Designing a minibinder against a DUF3293 protein

The target is a DUF3293 domain-containing protein from Burkholderiales: MNVLPPALLRAYEETEYHVGGDTPLVLRIGQHSAALKALHQRYAVACSAVLTAANPHSQLHDPASNALRQRGLAHDIAALGLPCVDARGQHPANGWPAEASFWVPGIDIQMARQLGMRWEQNAFVFCGADAVARLVLPGCGKPGSKA

The starting design is an 88-residue minibinder: MLSKEEIDKLSNKELKRLFFKLAQIFNKRFAKGKSDDEISEKILKQLKYVLERLKNSKDSDAEFFEFIELQHHNKRIKKLFKEVLKKQ

The target's site comprises a helix carrying Ala7, Leu8, Arg10 and Ala11, a loop from Ser58 to Asp62, and another from Pro92 to Pro97. Binder helix 2 lies against both loops, while helix 4 also reaches the target helix. All structures and effects here come from computed predictions, not measurements.

Variant 1. Problem: What happens on changing binder Gln71 to Asn in helix 4? Solution: The variant ranks worse than the start. Glutamine hydrogen-bonds to the backbone of target Ser58 and Leu60 and rests against Trp96. Asparagine keeps only the Trp96 contact, probably because it is too short to reach that backbone.

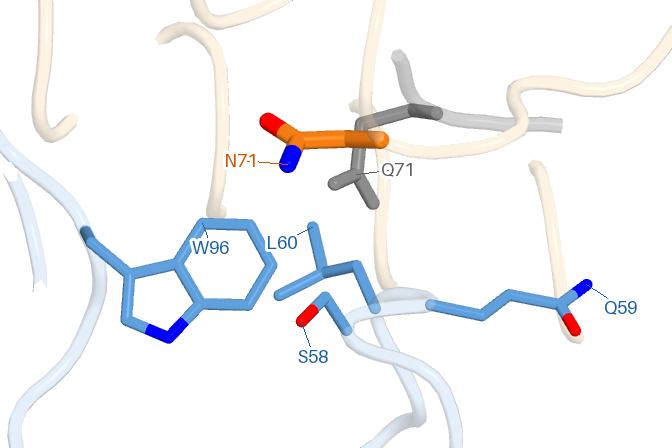
Gln71 to Asn near target Ser58, Leu60 and Trp96, with the old side chain gray, the new one orange and target residues blue. In every panel, a dashed line is a polar contact in that particular model; the text follows the consensus of the predictions, so the two can differ.

Variant 2. Problem: How does Lys16 to Gln, in binder helix 2, fare? Solution: It is predicted to be strongly deleterious. Lysine lies against target Asn94, and its length or charge may matter, but the variant cannot be placed reliably enough to tell.

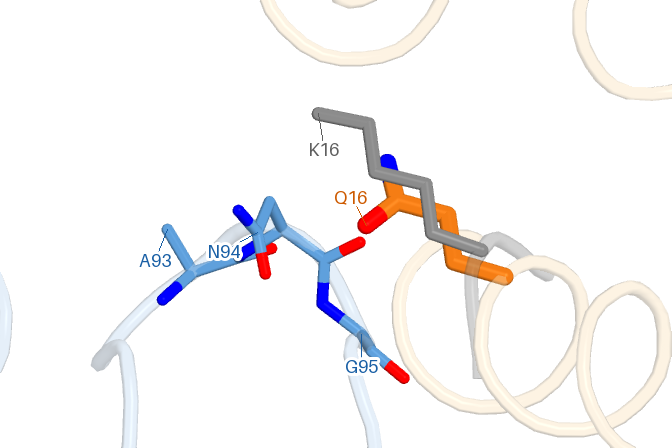
Lys16 to Gln near target Ala93, Asn94 and Gly95.

Variant 3. Problem: What if the binder combines Lys16 to Ile, Lys28 to Ala and Phe67 to Leu? Solution: This ranks far worse, so the start remains the working design. Lys16 touches target Asn94, Phe67 meets target Ala11 and Trp96, and Lys28 has no consistent partner. The new arrangement is uncertain, and no single replacement can be blamed.

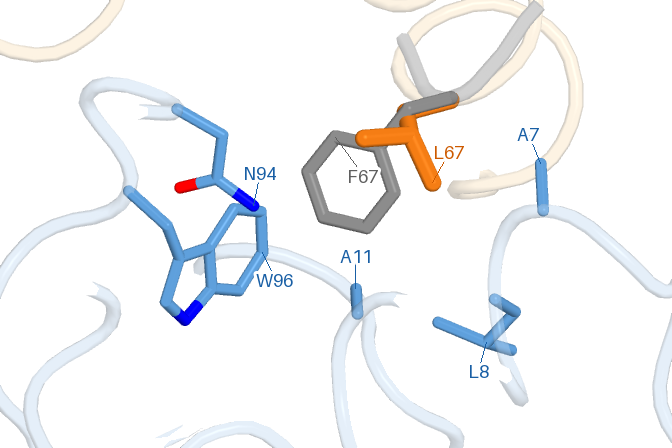
Phe67 to Leu near target Ala11, Asn94 and Trp96.

Variant 4. Problem: What comes of Arg17 to Lys in binder helix 2? Solution: It ranks better and becomes the working design. Arginine only grazes target Gly95, whereas lysine settles against it. Both are positive, so the slimmer tip may simply fit this loop better.

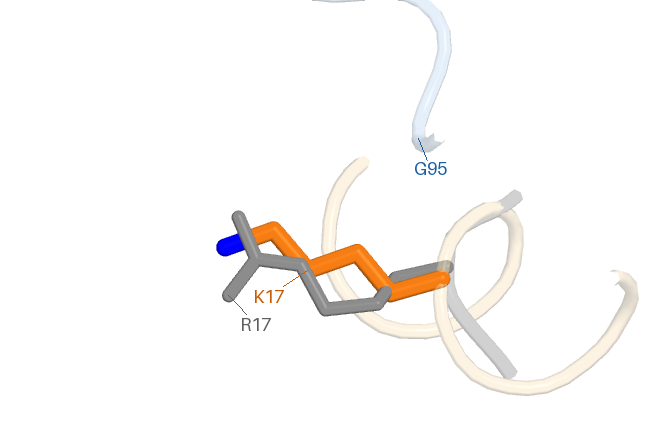
Arg17 to Lys beside target Gly95.

Variant 5. Problem: How does the binder respond to Gln71 to Arg? Solution: The replacement is predicted to destabilize the complex and is dropped. Arginine keeps the hydrogen bond to target Ser58, reaches Leu8 and forms a salt bridge with Glu99. However, it bonds to target Leu60 through its backbone instead of its side chain, and binder Leu70 loses target Ala7 and Leu8. These costs may outweigh the gains.

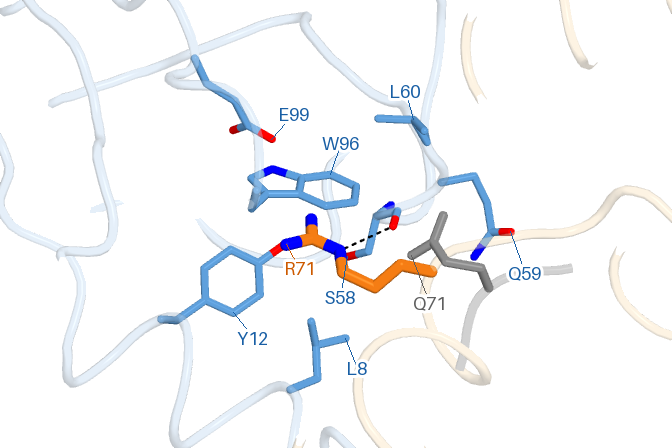
Gln71 to Arg among target Leu8, Ser58, Trp96 and Glu99.

Variant 6. Problem: What follows from Asn27 to Leu with Lys28 to Ala in binder helix 2? Solution: The pair is predicted to be beneficial, and both are kept. Leucine contacts target Leu60 and His61, where asparagine has no lasting partner. Alanine trades lysine's salt bridge with target Asp62 for simple packing. Added nonpolar contact plausibly helps, though the two effects are not separated.

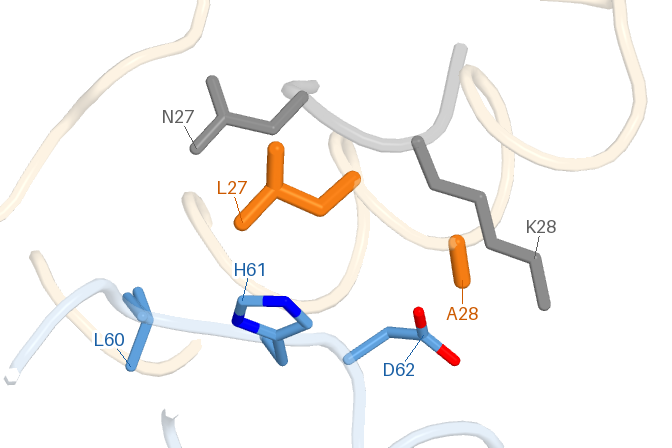
Asn27 to Leu and Lys28 to Ala beside target Leu60, His61 and Asp62.

Variant 7. Problem: What about Phe67 to Asp in binder helix 4, with His72 to Asn in the following loop? Solution: The variant ranks far worse. It has no dependable placement, leaving the cause open. Phe67 sits against target Ala11, Asn94 and Trp96, where burying a charge would probably be costly, but His72's contacts with target Gln59 and Leu60 are also at stake.

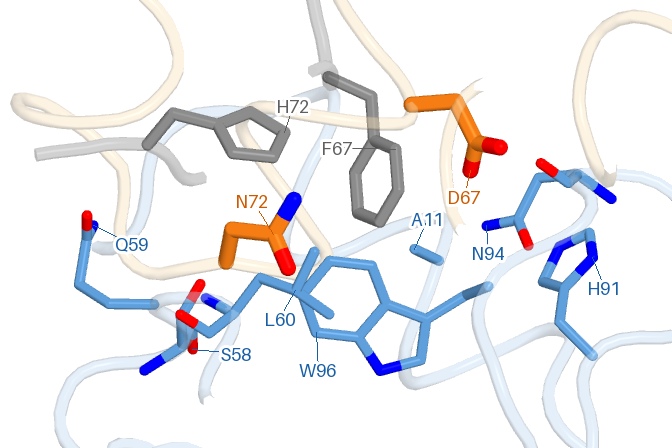
Phe67 to Asp and His72 to Asn, laid onto the earlier design's pose, near target Ala11, Gln59, Leu60 and Trp96.

Variant 8. Problem: What results from returning binder Lys17 to Arg and Leu27 to Asn? Solution: This is predicted to be strongly deleterious. Arginine merely brushes target Gln90 and Gly95, while asparagine skims Leu60, losing leucine's packing there and on His61. Only binder Ala28 now differs from the start, so it apparently cannot sustain the gains alone.

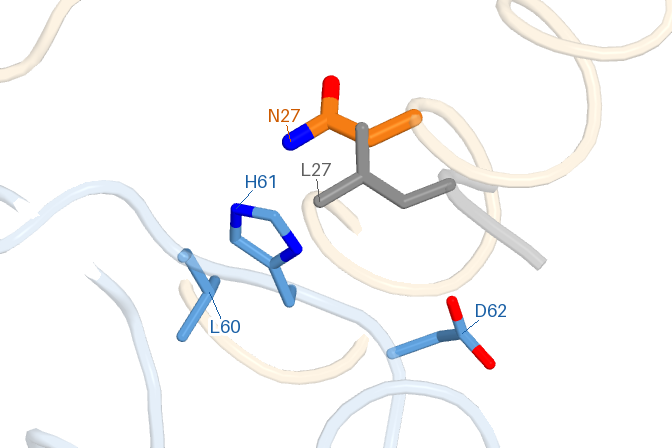
Leu27 to Asn near target Leu60, His61 and Asp62.

Variant 9. Problem: Where does Gln24 to Val, in binder helix 2, rank? Solution: It ranks worse than the working design. Valine still touches target Leu60 and Pro63, but loses Pro97 and the hydrogen bond to the His61 backbone. The position seems to suit a longer side chain with a polar tip.

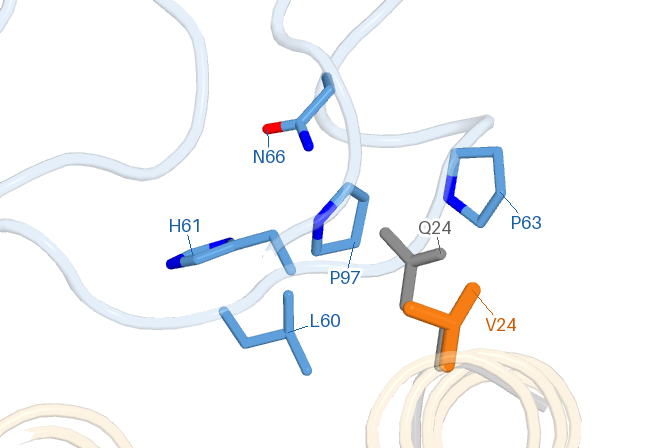
Gln24 to Val near target Leu60, His61, Pro63 and Pro97.

Variant 10. Problem: What does binder Gln71 to Arg do in the current working design? Solution: This time it is predicted to stabilize the complex, and it is kept. Here glutamine already lacks its side-chain hydrogen bonds to target Ser58 and Leu60. Arginine restores the Ser58 bond and adds target Leu8, with no losses elsewhere. The value of a replacement evidently depends on its surroundings.

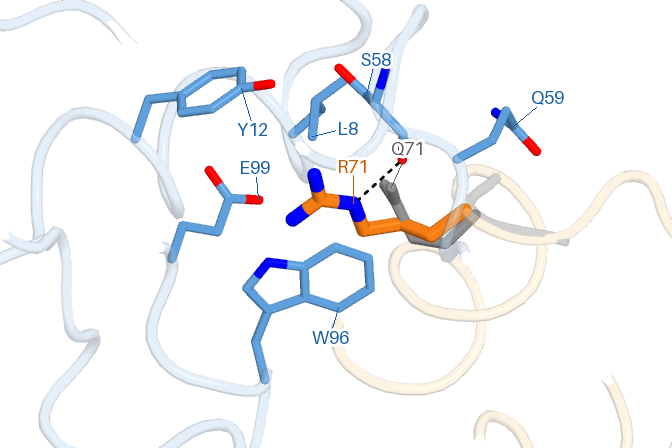
Gln71 to Arg near target Leu8, Tyr12, Ser58 and Trp96.

Variant 11. Problem: What is the effect of Phe64 to Trp in binder helix 4? Solution: It is predicted to be neutral and is not adopted. Phenylalanine hardly reaches target Asn94, while tryptophan lies against it and hydrogen-bonds to its backbone. Why this brings no gain is unclear from the contacts.

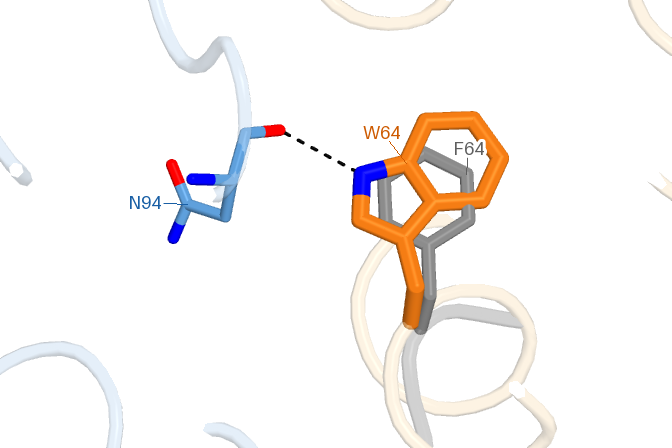
Phe64 to Trp beside target Asn94.

Variant 12. Problem: How do binder Phe20 to Ala, Glu63 to Gln and Phe64 to Tyr fare together? Solution: They rank worse. Phe20 covers target Gly95, Trp96 and Pro97, but alanine reaches only Pro97. Gln63 exchanges a salt bridge with target Arg10 for a hydrogen bond, and position 64 still only grazes target Asn94. Lost aromatic surface and lost charge pairing may both contribute.

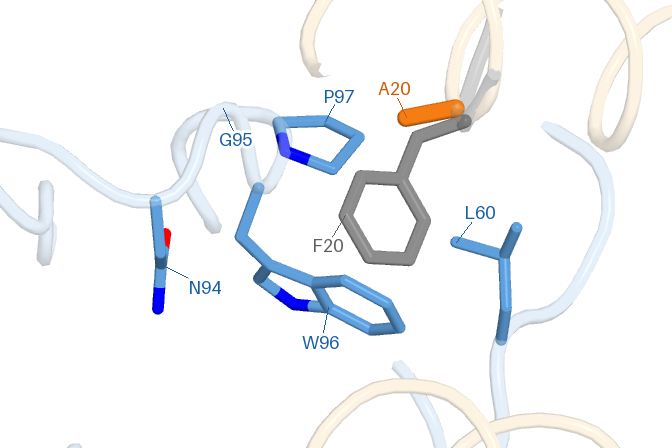
Phe20 to Ala near target Gly95, Trp96 and Pro97.

Variant 13. Problem: What if the binder takes Lys16 to Pro, Glu66 to Ala and Arg71 to Lys? Solution: The combination is predicted to destabilize the complex greatly. The original residues meet target Asn94, Ala7 and the surface around Ser58, respectively, but the variant's placement is unreliable. Proline may disrupt helix 2, although its effect is not isolated.

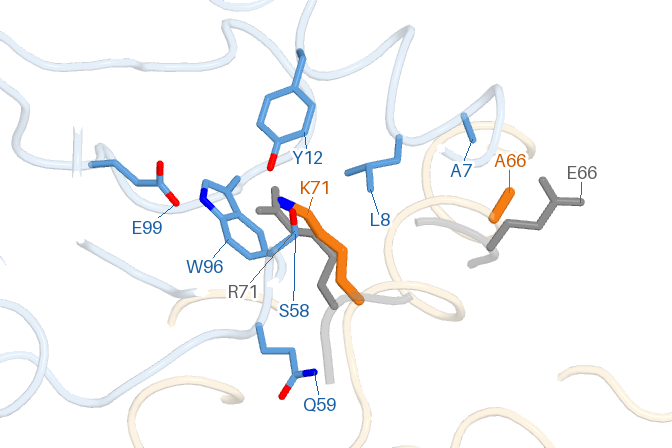
Arg71 to Lys and Glu66 to Ala near target Ala7, Ser58, Trp96 and Glu99.

Variant 14. Problem: What comes of combining binder Ala31 to Arg, Phe67 to Tyr and His72 to Ile? Solution: The variant ranks better and becomes the working design. In helix 2, Arg31 forms a salt bridge with target Asp62, which alanine scarcely reaches. Tyr67 preserves the ring's contacts and adds a hydrogen bond to target Asn94. Ile72 stays against target Leu60 but loses a backbone bond to Gln59, while binder Arg71 gains a salt bridge with target Glu99. The credit belongs to the set.

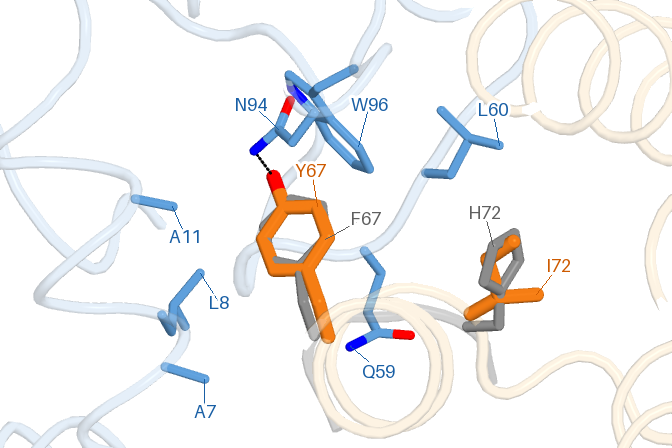
Phe67 to Tyr and His72 to Ile near target Ala11, Leu60, Asn94 and Trp96.

Variant 15. Problem: How does Phe30 to Asp, in binder helix 2, compare? Solution: It ranks about the same, so phenylalanine stays. Neither side chain consistently touches the target, which probably explains the tolerance for such different chemistry.

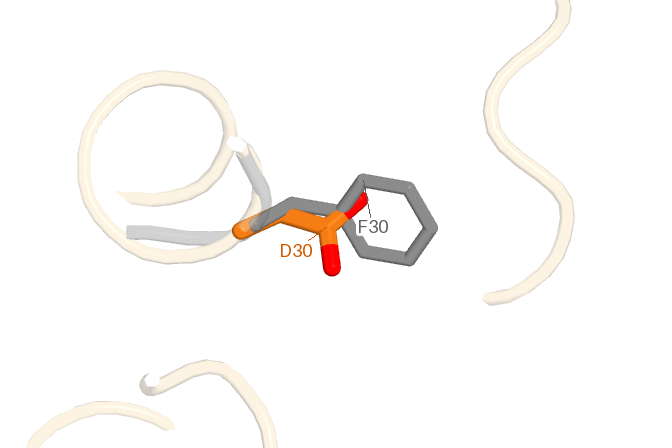
Phe30 to Asp, with no target residue close enough to draw.

Variant 16. Problem: What does Lys87 to Leu do in the binder's terminal loop? Solution: The replacement is predicted to be neutral and is left out. Neither residue engages the target, so this charge seems unimportant to the interface.

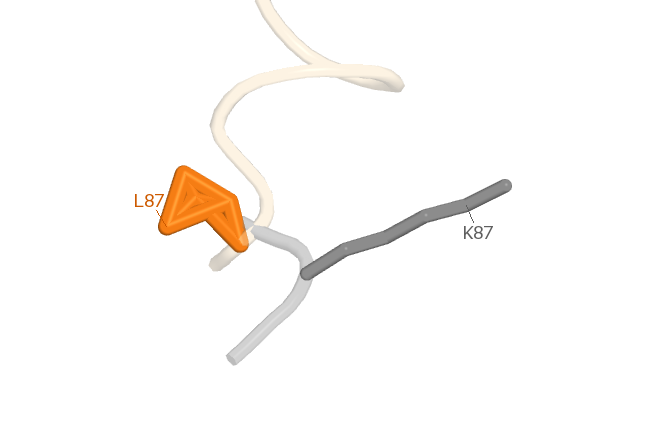
Lys87 to Leu, with no target residue within drawing range.

The best design overall is variant 14: MLSKEEIDKLSNKELKKLFFKLAQIFLARFRKGKSDDEISEKILKQLKYVLERLKNSKDSDAEFFEYIELRIHNKRIKKLFKEVLKKQ

It carries Arg17 to Lys, Asn27 to Leu, Lys28 to Ala, Ala31 to Arg, Phe67 to Tyr, Gln71 to Arg and His72 to Ile. It ranks far better than the start, and its interface is predicted with confidence.

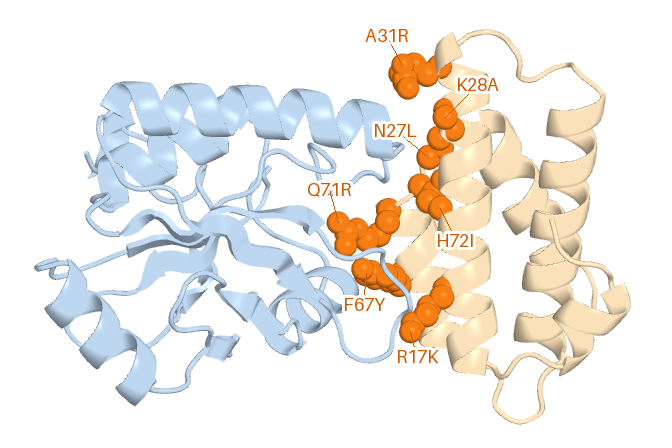
The final complex, with the target pale blue, the binder pale orange and side chains that differ from the start as orange spheres.

Against this target, the predictions favor aromatic rings at binder positions 20 and 67 around target Trp96, and nonpolar side chains at 27 and 72 against target Leu60. They favor long polar residues that reach the target's loop backbone, namely Gln24 and, in the later setting, Arg71, along with lysines at 16 and 17 beside target Asn94 and Gly95. Complementary charges complete the modelled interface: binder Arg31, Glu63 and Arg71 pair with target Asp62, Arg10 and Glu99, respectively. Several of these preferences rest on grouped replacements. The predictions argue against shortening binder residues 24 or 71 or replacing Lys16 and, less directly, against removing the rings at 20 and 67.